The starting design is a nanobody directed at a bacterial thioesterase domain-containing protein. All structures and binding effects described here are computed predictions, not measurements.

Target: MEQQDKFARLLGIKLEAASPGYARASLTVRPDMLNAVQVTQGGVTFTLADFAFAVASNSHGITSLALSTQLSFPGTSREGDRLIAEAREENSTKRTGLYTVEVRTAEGRLVGLFSGTVFRRSDLVADWMEKNADPGG

Starting nanobody: EVQLVESGGGLVQPGRSLTLSCAASGFAVSNYPVGWYRQAPGKQRELVAAINGGSTDYADSVKGRFTISRDNAKNSIYLQMNSLRPEDTALYYCARLIFAKGSYYPQYWGQGTQVTVSS

Predicted structure:
């Protein structure tokens, strides 16, 4: 089965690393991703962060669905910048998870700060509970 | 630690069948999406089959010829490959996957087992 996230593919998003509660993804900003003043469209930064968030939040074998997301733009990026999103699990319970994603240029400049929450389906909660013993539910 | 060990590769003639096996440790194969990738010489790795809960998915190039299965008691994953073609020649990897946004992403890999289809 080929990758089904066609929008991620269109944007050239590459998954660089994934581990439990963590993901790193990247893309390179193209001319067709810019606004009229030659700055990266915020939707590009959002989509990259959201991709990393989805991978990190689904890394426990439990299907997790986004409840809410927020993105702040502390900086801008431009054509040719390589953007790197790193998603990290901040808190996890049997039914919820909280993640932050920092989007930085390759030089380390922060251009996006994303937070997201997920709801976890109960399909595999028992195995997760055995490993993590989290009373949050 | 998570480990995946593939076996069952070899040299076979076109039209023949082969079964690949993957012994998993450090996790239960019933609790995670799992699948098989392949990498032909000079090509990028591609997902050929995945199993997630009760659902299976296949690349178009192998539909009807390959079948993924798992044995929870043996903690093992299998790929039955029928009607093999020279273009199926590749290094085959077992993987534990993440399913997100309708797509599978590899989280852990095995070392691979070689399948060569040649007369």
């Amino acid at each position: 089965m080929e990758q089904q996230d066609k929008f991620a593919r269109l944007l050239g998003i590459k998954l660089e690393a994934a581990s439990p509660g963590y993901a790193r993804a990247s893309l390179t900003v193209r001319p067709d991703m810019l606004n009229a003043v030659q700055v990266t469209q915020g939707g590009v930064t959002f989509t990259l962060a959201d991709f990393a968030f989805a991978v990190a939040s689904n890394s426990h074998g439990i299907t997790s669905l986004a409840l809410s997301t927020q993105l702040s733009f502390p900086g801008t990026s431009r054509e040719g910048d390589r953007l790197i999103a790193e998603a990290r699990e901040e808190n996890s319970t049997k039914r919820t998870g909280l993640y932050t994603v920092e989007v930085r240029t390759a030089e380390g400049r922060l251009v996006g700060l994303f937070s997201g929450t997920v709801f976890r389906r109960s399909d595999l909660v028992a195995d997760w509970m055995e490993k993590n013993a989290d009373p949050g539910g | 630690e998570v480990q995946l060990v593939e076996s069952g590769g070899g040299l076979v003639q076109p039209g023949r069948s082969l079964t690949l096996s993957c012994a998993a440790s450090g996790f239960a194969v019933s609790n995670y999406p799992v699948g098989w990738y392949r990498q032909a010489p000079g090509k990028q790795r591609e997902l050929v089959a995945a199993i997630n809960g009760g659902s299976t998915d296949y690349a178009d190039s192998v539909k009807g010829r390959f079948t993924i299965s798992r044995d929870n008691a043996k903690n093992s994953i299998y790929l039955q490959m029928n009607s093999l073609r020279p273009e199926d020649t590749a290094l085959y990897y077992c993987a534990r996957l993440i399913f997100a946004k309708g797509s599978y992403y590899p989280q852990y890999w095995g070392q691979g087992t070689q399948v060569t289809v040649s007369s």

Residues are numbered sequentially along each chain, not by an antibody scheme. The nanobody docks mainly through CDR3: its I98, A100, K101 and Y105 lie against the target helix spanning D50 to N58. CDR1 reaches the loop just beyond, while binder L47 and D57 meet the target's N-terminus. Every change below is in the binder.

## F99L/Y104K

In CDR3, F99 grazes target N58 and Y104 rests on target M1. Replacing both reduces predicted binding. No reliable pose emerges, so the cause is unclear.

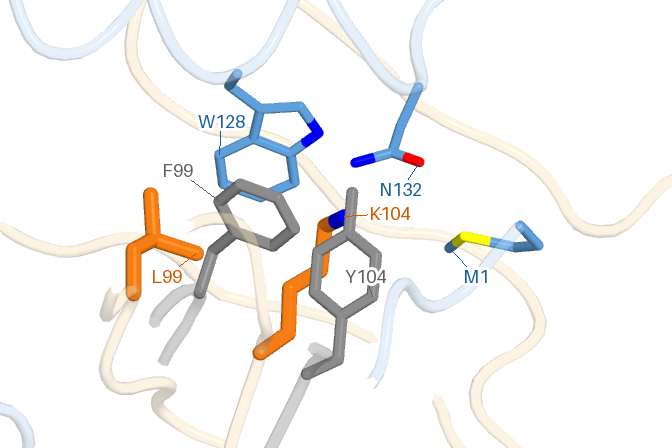
F99L/Y104K near target M1, W128 and N132, with old side chains gray, new ones orange and target residues blue. Here and below, any dashes link polar atoms that lie close in one sampled model; only those that persist from model to model count as bonds in the text.

## I98L/F99L

Here F99L accompanies a change at I98, which sits against target V55, N58 and S59. The pair is predicted to be severely damaging. The variant cannot be placed with confidence; isoleucine's branching may matter, but neither change is tested alone.

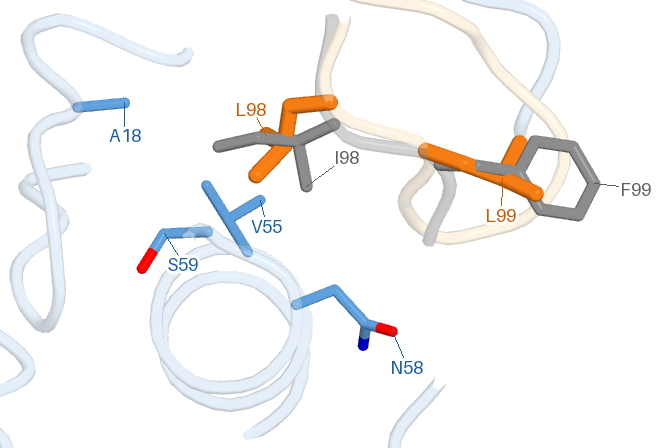
I98L/F99L beside target V55, N58 and S59.

## F99T/Y105V

Two aromatic residues shrink: F99, near target N58, and Y105, which covers target L15, F51 and V55 and hydrogen-bonds to Q3. Predicted binding is greatly reduced. The pose is uncertain, though valine is plausibly too short to cover that hydrophobic patch.

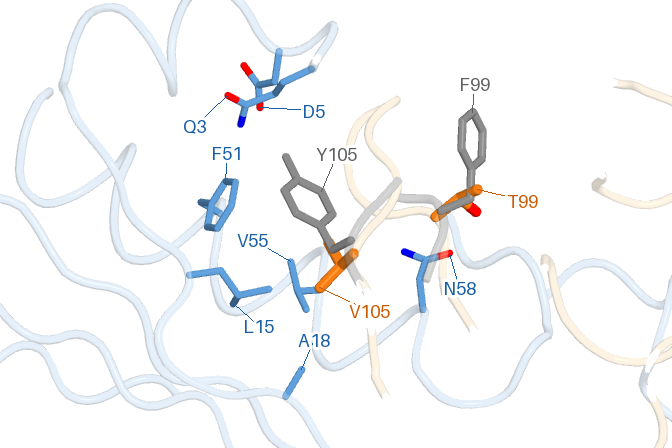
F99T/Y105V laid onto the earlier pose, with target Q3, L15, F51, V55 and N58.

## I98L/Y105F

This variant moves a methyl branch at I98, beside target V55, N58 and S59, and removes the hydroxyl from Y105, a hydrogen-bond partner of target Q3. It is expected to hurt badly. No dependable pose shows whether shape, hydrogen bonding or both are responsible.

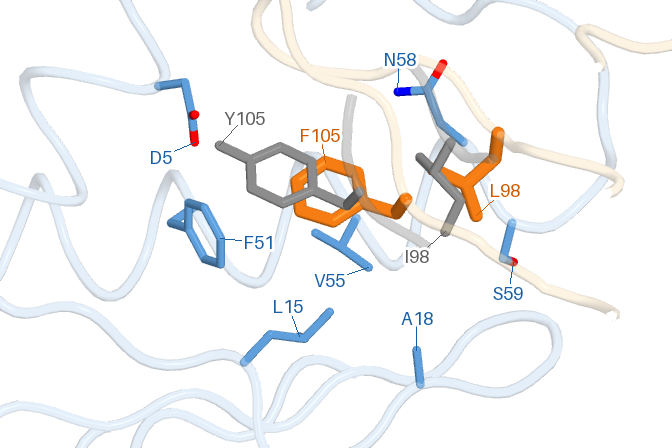
I98L/Y105F among target L15, F51, V55, N58 and S59.

## Y32T

Y32, in CDR1, lies against target H60 and G61. Threonine here is predicted to be damaging. The docking becomes uncertain, perhaps because a small side chain cannot replace a flat ring against this loop.

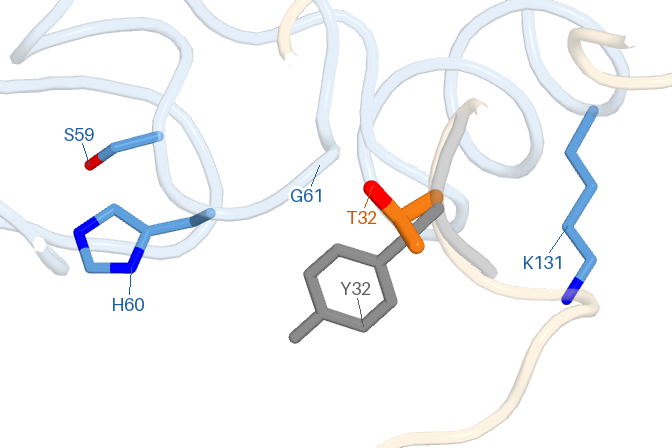
Y32T next to target S59, H60 and G61.

## Y105H

Histidine replaces the tyrosine that contacts target Q3, L15, F51 and V55. Predicted binding is reduced, with no trustworthy pose. A smaller, more polar ring probably suits this mostly hydrophobic site less well.

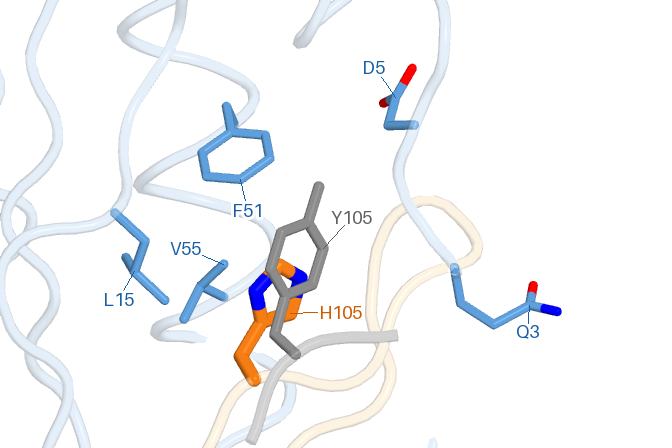
Y105H with target Q3, L15, F51 and V55.

## A59I/S103N

Binder A59, in CDR2, brushes target M1, while S103 touches target Q3 and hydrogen-bonds to the backbone of Q4 and D5. Changing both is expected to hurt. Asparagine might disturb those bonds, but the pose is unresolved and A59I could contribute.

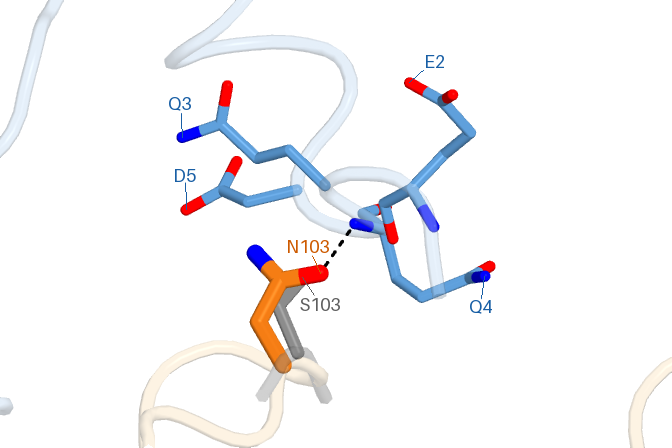
S103N beside target E2, Q3, Q4 and D5.

## Y58E/F99W

Y58, in CDR2, and F99 make only glancing contact with target M1 and N58, respectively. This variant is predicted to be damaging. It yields no clear pose to explain why, and the starting nanobody remains the best design so far.

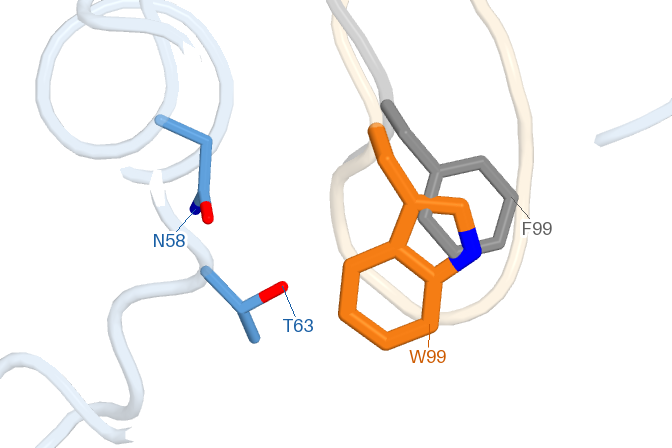
F99W near target N58 and T63.

## K101R/Q107L

K101 forms a salt bridge with target D50 and touches D5 and A54; binder Q107 hydrogen-bonds to the backbone of target S59. Predicted binding is improved, and both changes carry forward.

The pose shifts, taking binder Y104 off target M1. R101 bridges to both target D5 and D50 and lies against F51 and A54, while L107 meets target A18 and S19. Arginine's broad charged group may suit the two acids, and leucine the small strand residues, but their contributions cannot be separated.

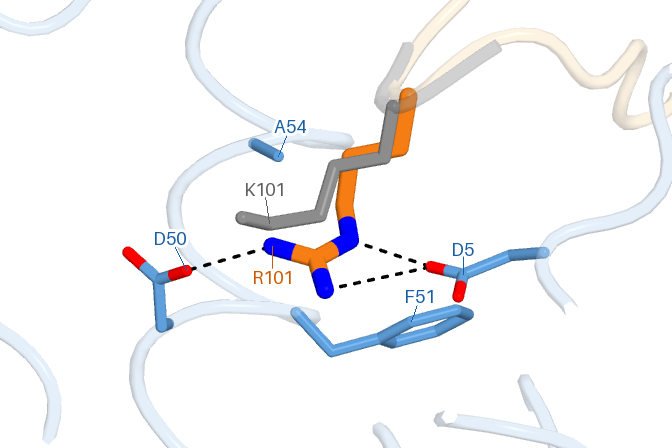
K101R with target D5, D50, F51 and A54.

## S103K

In the best design so far, S103 touches target Q4 and hydrogen-bonds to its backbone. Lysine is expected to hurt. It rests against target E2 instead, apparently a poor trade for the hydrogen bond.

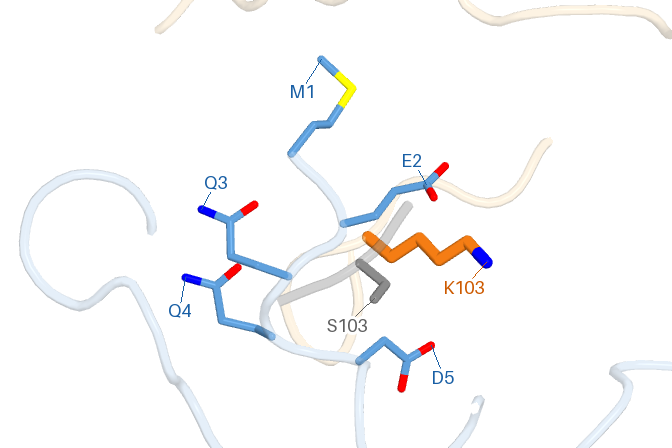
S103K alongside target E2, Q3, Q4 and D5.

## G102M/L107F

G102 skims target Q4, and L107 sits on target A18 and S19. With both enlarged, predicted binding is reduced.

M102 finds no stable partner, and F107 reaches only what leucine does. The pose shifts, breaking binder S103's bond to target Q4 and separating Y105 from target V55. The added bulk may displace the loop without compensation.

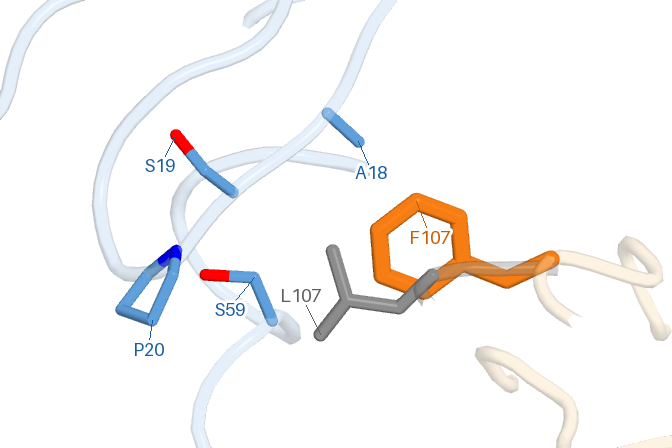
L107F against target A18, S19, P20 and S59.

## N52G/L107M

N52, in CDR2, has no consistent target contact; L107 touches target A18 and S19. The combination is predicted to be advantageous and becomes the best design so far.

M107 keeps those contacts and adds target P20 and S59, perhaps because its flexible chain follows the surface. G52 lightly touches target A126 and D127, and binder F99 now meets target W128. Either change could account for the gain.

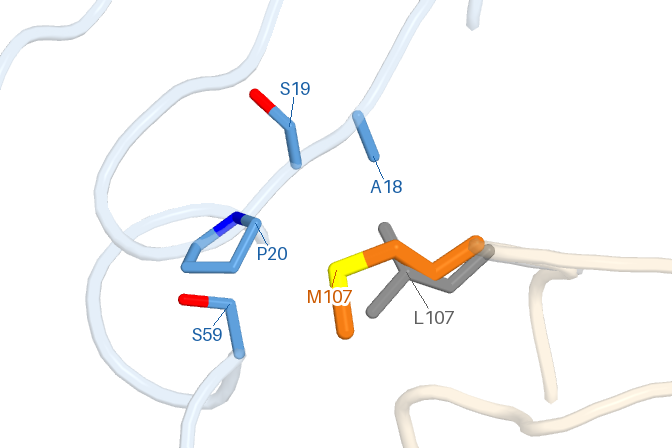
L107M against target A18, S19, P20 and S59.

## S103Y

S103 now contacts target Q3 and hydrogen-bonds to the Q4 backbone. Tyrosine is expected to help, and it is kept.

Y103 lies across target E2, Q4 and D5, and binder L47 gains a backbone hydrogen bond to target Q3. Broader coverage of the N-terminal segment seems to outweigh the losses: I98 and A100 leave target V55, and R101 no longer rests on target D5.

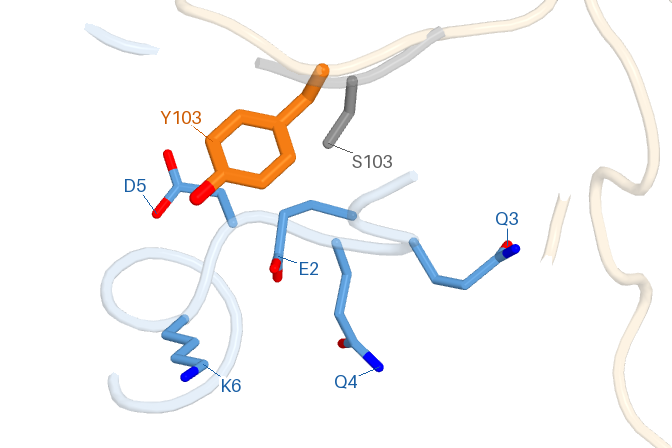
S103Y beside target E2, Q3, Q4 and D5.

## P33I/Y103R

P33, in CDR1, makes no lasting target contact, whereas Y103 covers target E2, Q4 and D5. Predicted binding is sharply reduced.

I33 reaches target V125, R103 and R101 form salt bridges with target E2 and D5, respectively, and the CDR3 backbone bonds to target Q3. However, binder Y32 leaves target H60, and binder L47 and Y58 lose hydrogen bonds to target Q3 and M1. Losing the ring, or the proline's restraint on CDR1, may cost more than the new contacts supply.

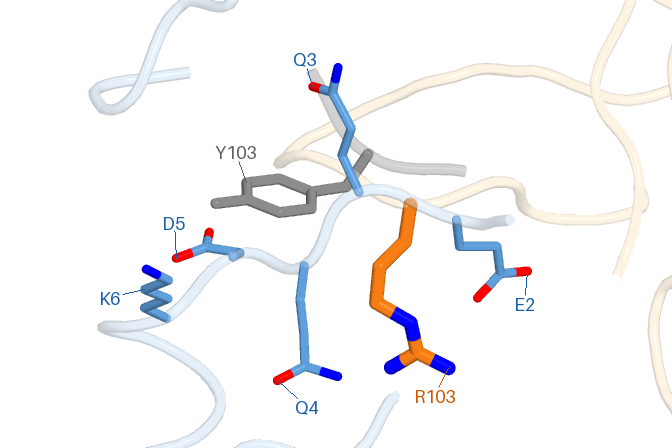
Y103R near target E2, Q3, Q4 and D5.

## F99D

In the best design so far, F99 nestles against target W128 and M129. Aspartate is predicted to be highly damaging. No reliable pose remains, plausibly because a charge is poorly accommodated beside these hydrophobic side chains.

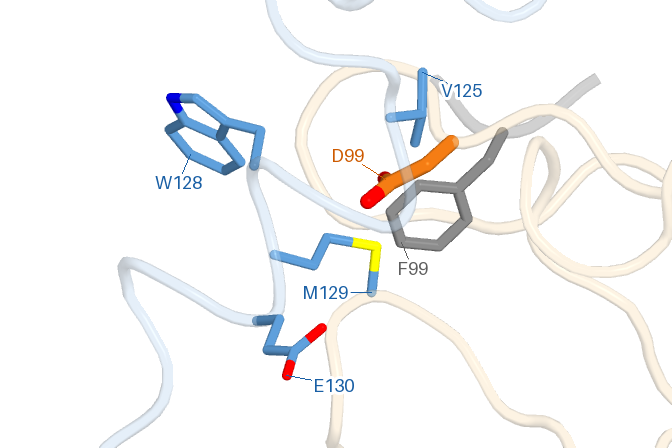
F99D with target V125, W128, M129 and E130.

## F99A

Alanine removes the ring that meets target W128 and M129 without introducing a charge. It is expected to hurt, though less than aspartate. A99 only grazes target N58, while I98 and A100 gain contact with target V55 and A54, respectively. The comparison suggests that the ring's packing matters and that charge adds a further penalty.

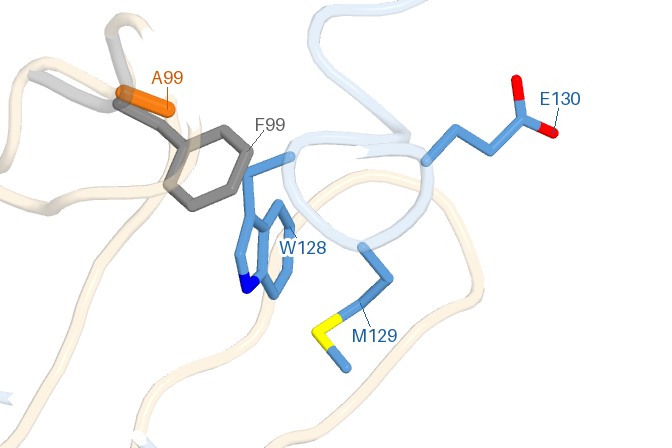
F99A near target W128, M129 and E130.

## The resulting design

The overall best design carries N52G/K101R/S103Y/Q107M. Its interface is confidently modelled, and predicted binding is greatly improved over the start.

Final nanobody: EVQLVESGGGLVQPGRSLTLSCAASGFAVSNYPVGWYRQAPGKQRELVAAIGGGSTDYADSVKGRFTISRDNAKNSIYLQMNSLRPEDTALYYCARLIFARGYYYPMYWGQGTQVTVSS

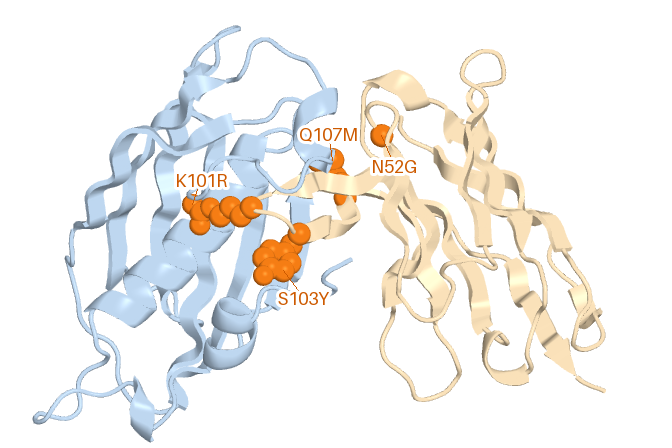
The whole final complex, with the target pale blue, the binder pale orange and side chains that differ from the start as orange spheres.

The predictions favor a binder with aromatic side chains at several separate sites: Y32 on target H60 and G61, F99 on target W128 and M129, Y103 along target E2, Q4 and D5, and Y105 on target L15, F51 and V55. A single change supports each of these preferences. Evidence from paired changes is less direct, but favors arginine at 101 facing target D50, flexible methionine at 107 against target S19, P20 and S59 together with glycine at 52, and keeping I98 beside target N58 and S59.

The predictions argue against shrinking the rings at binder positions 32, 99 and 105, and especially against aspartate at 99. Positive residues at 103 look unpromising despite the nearby target acids, as does adding bulk at 102 and 107 together.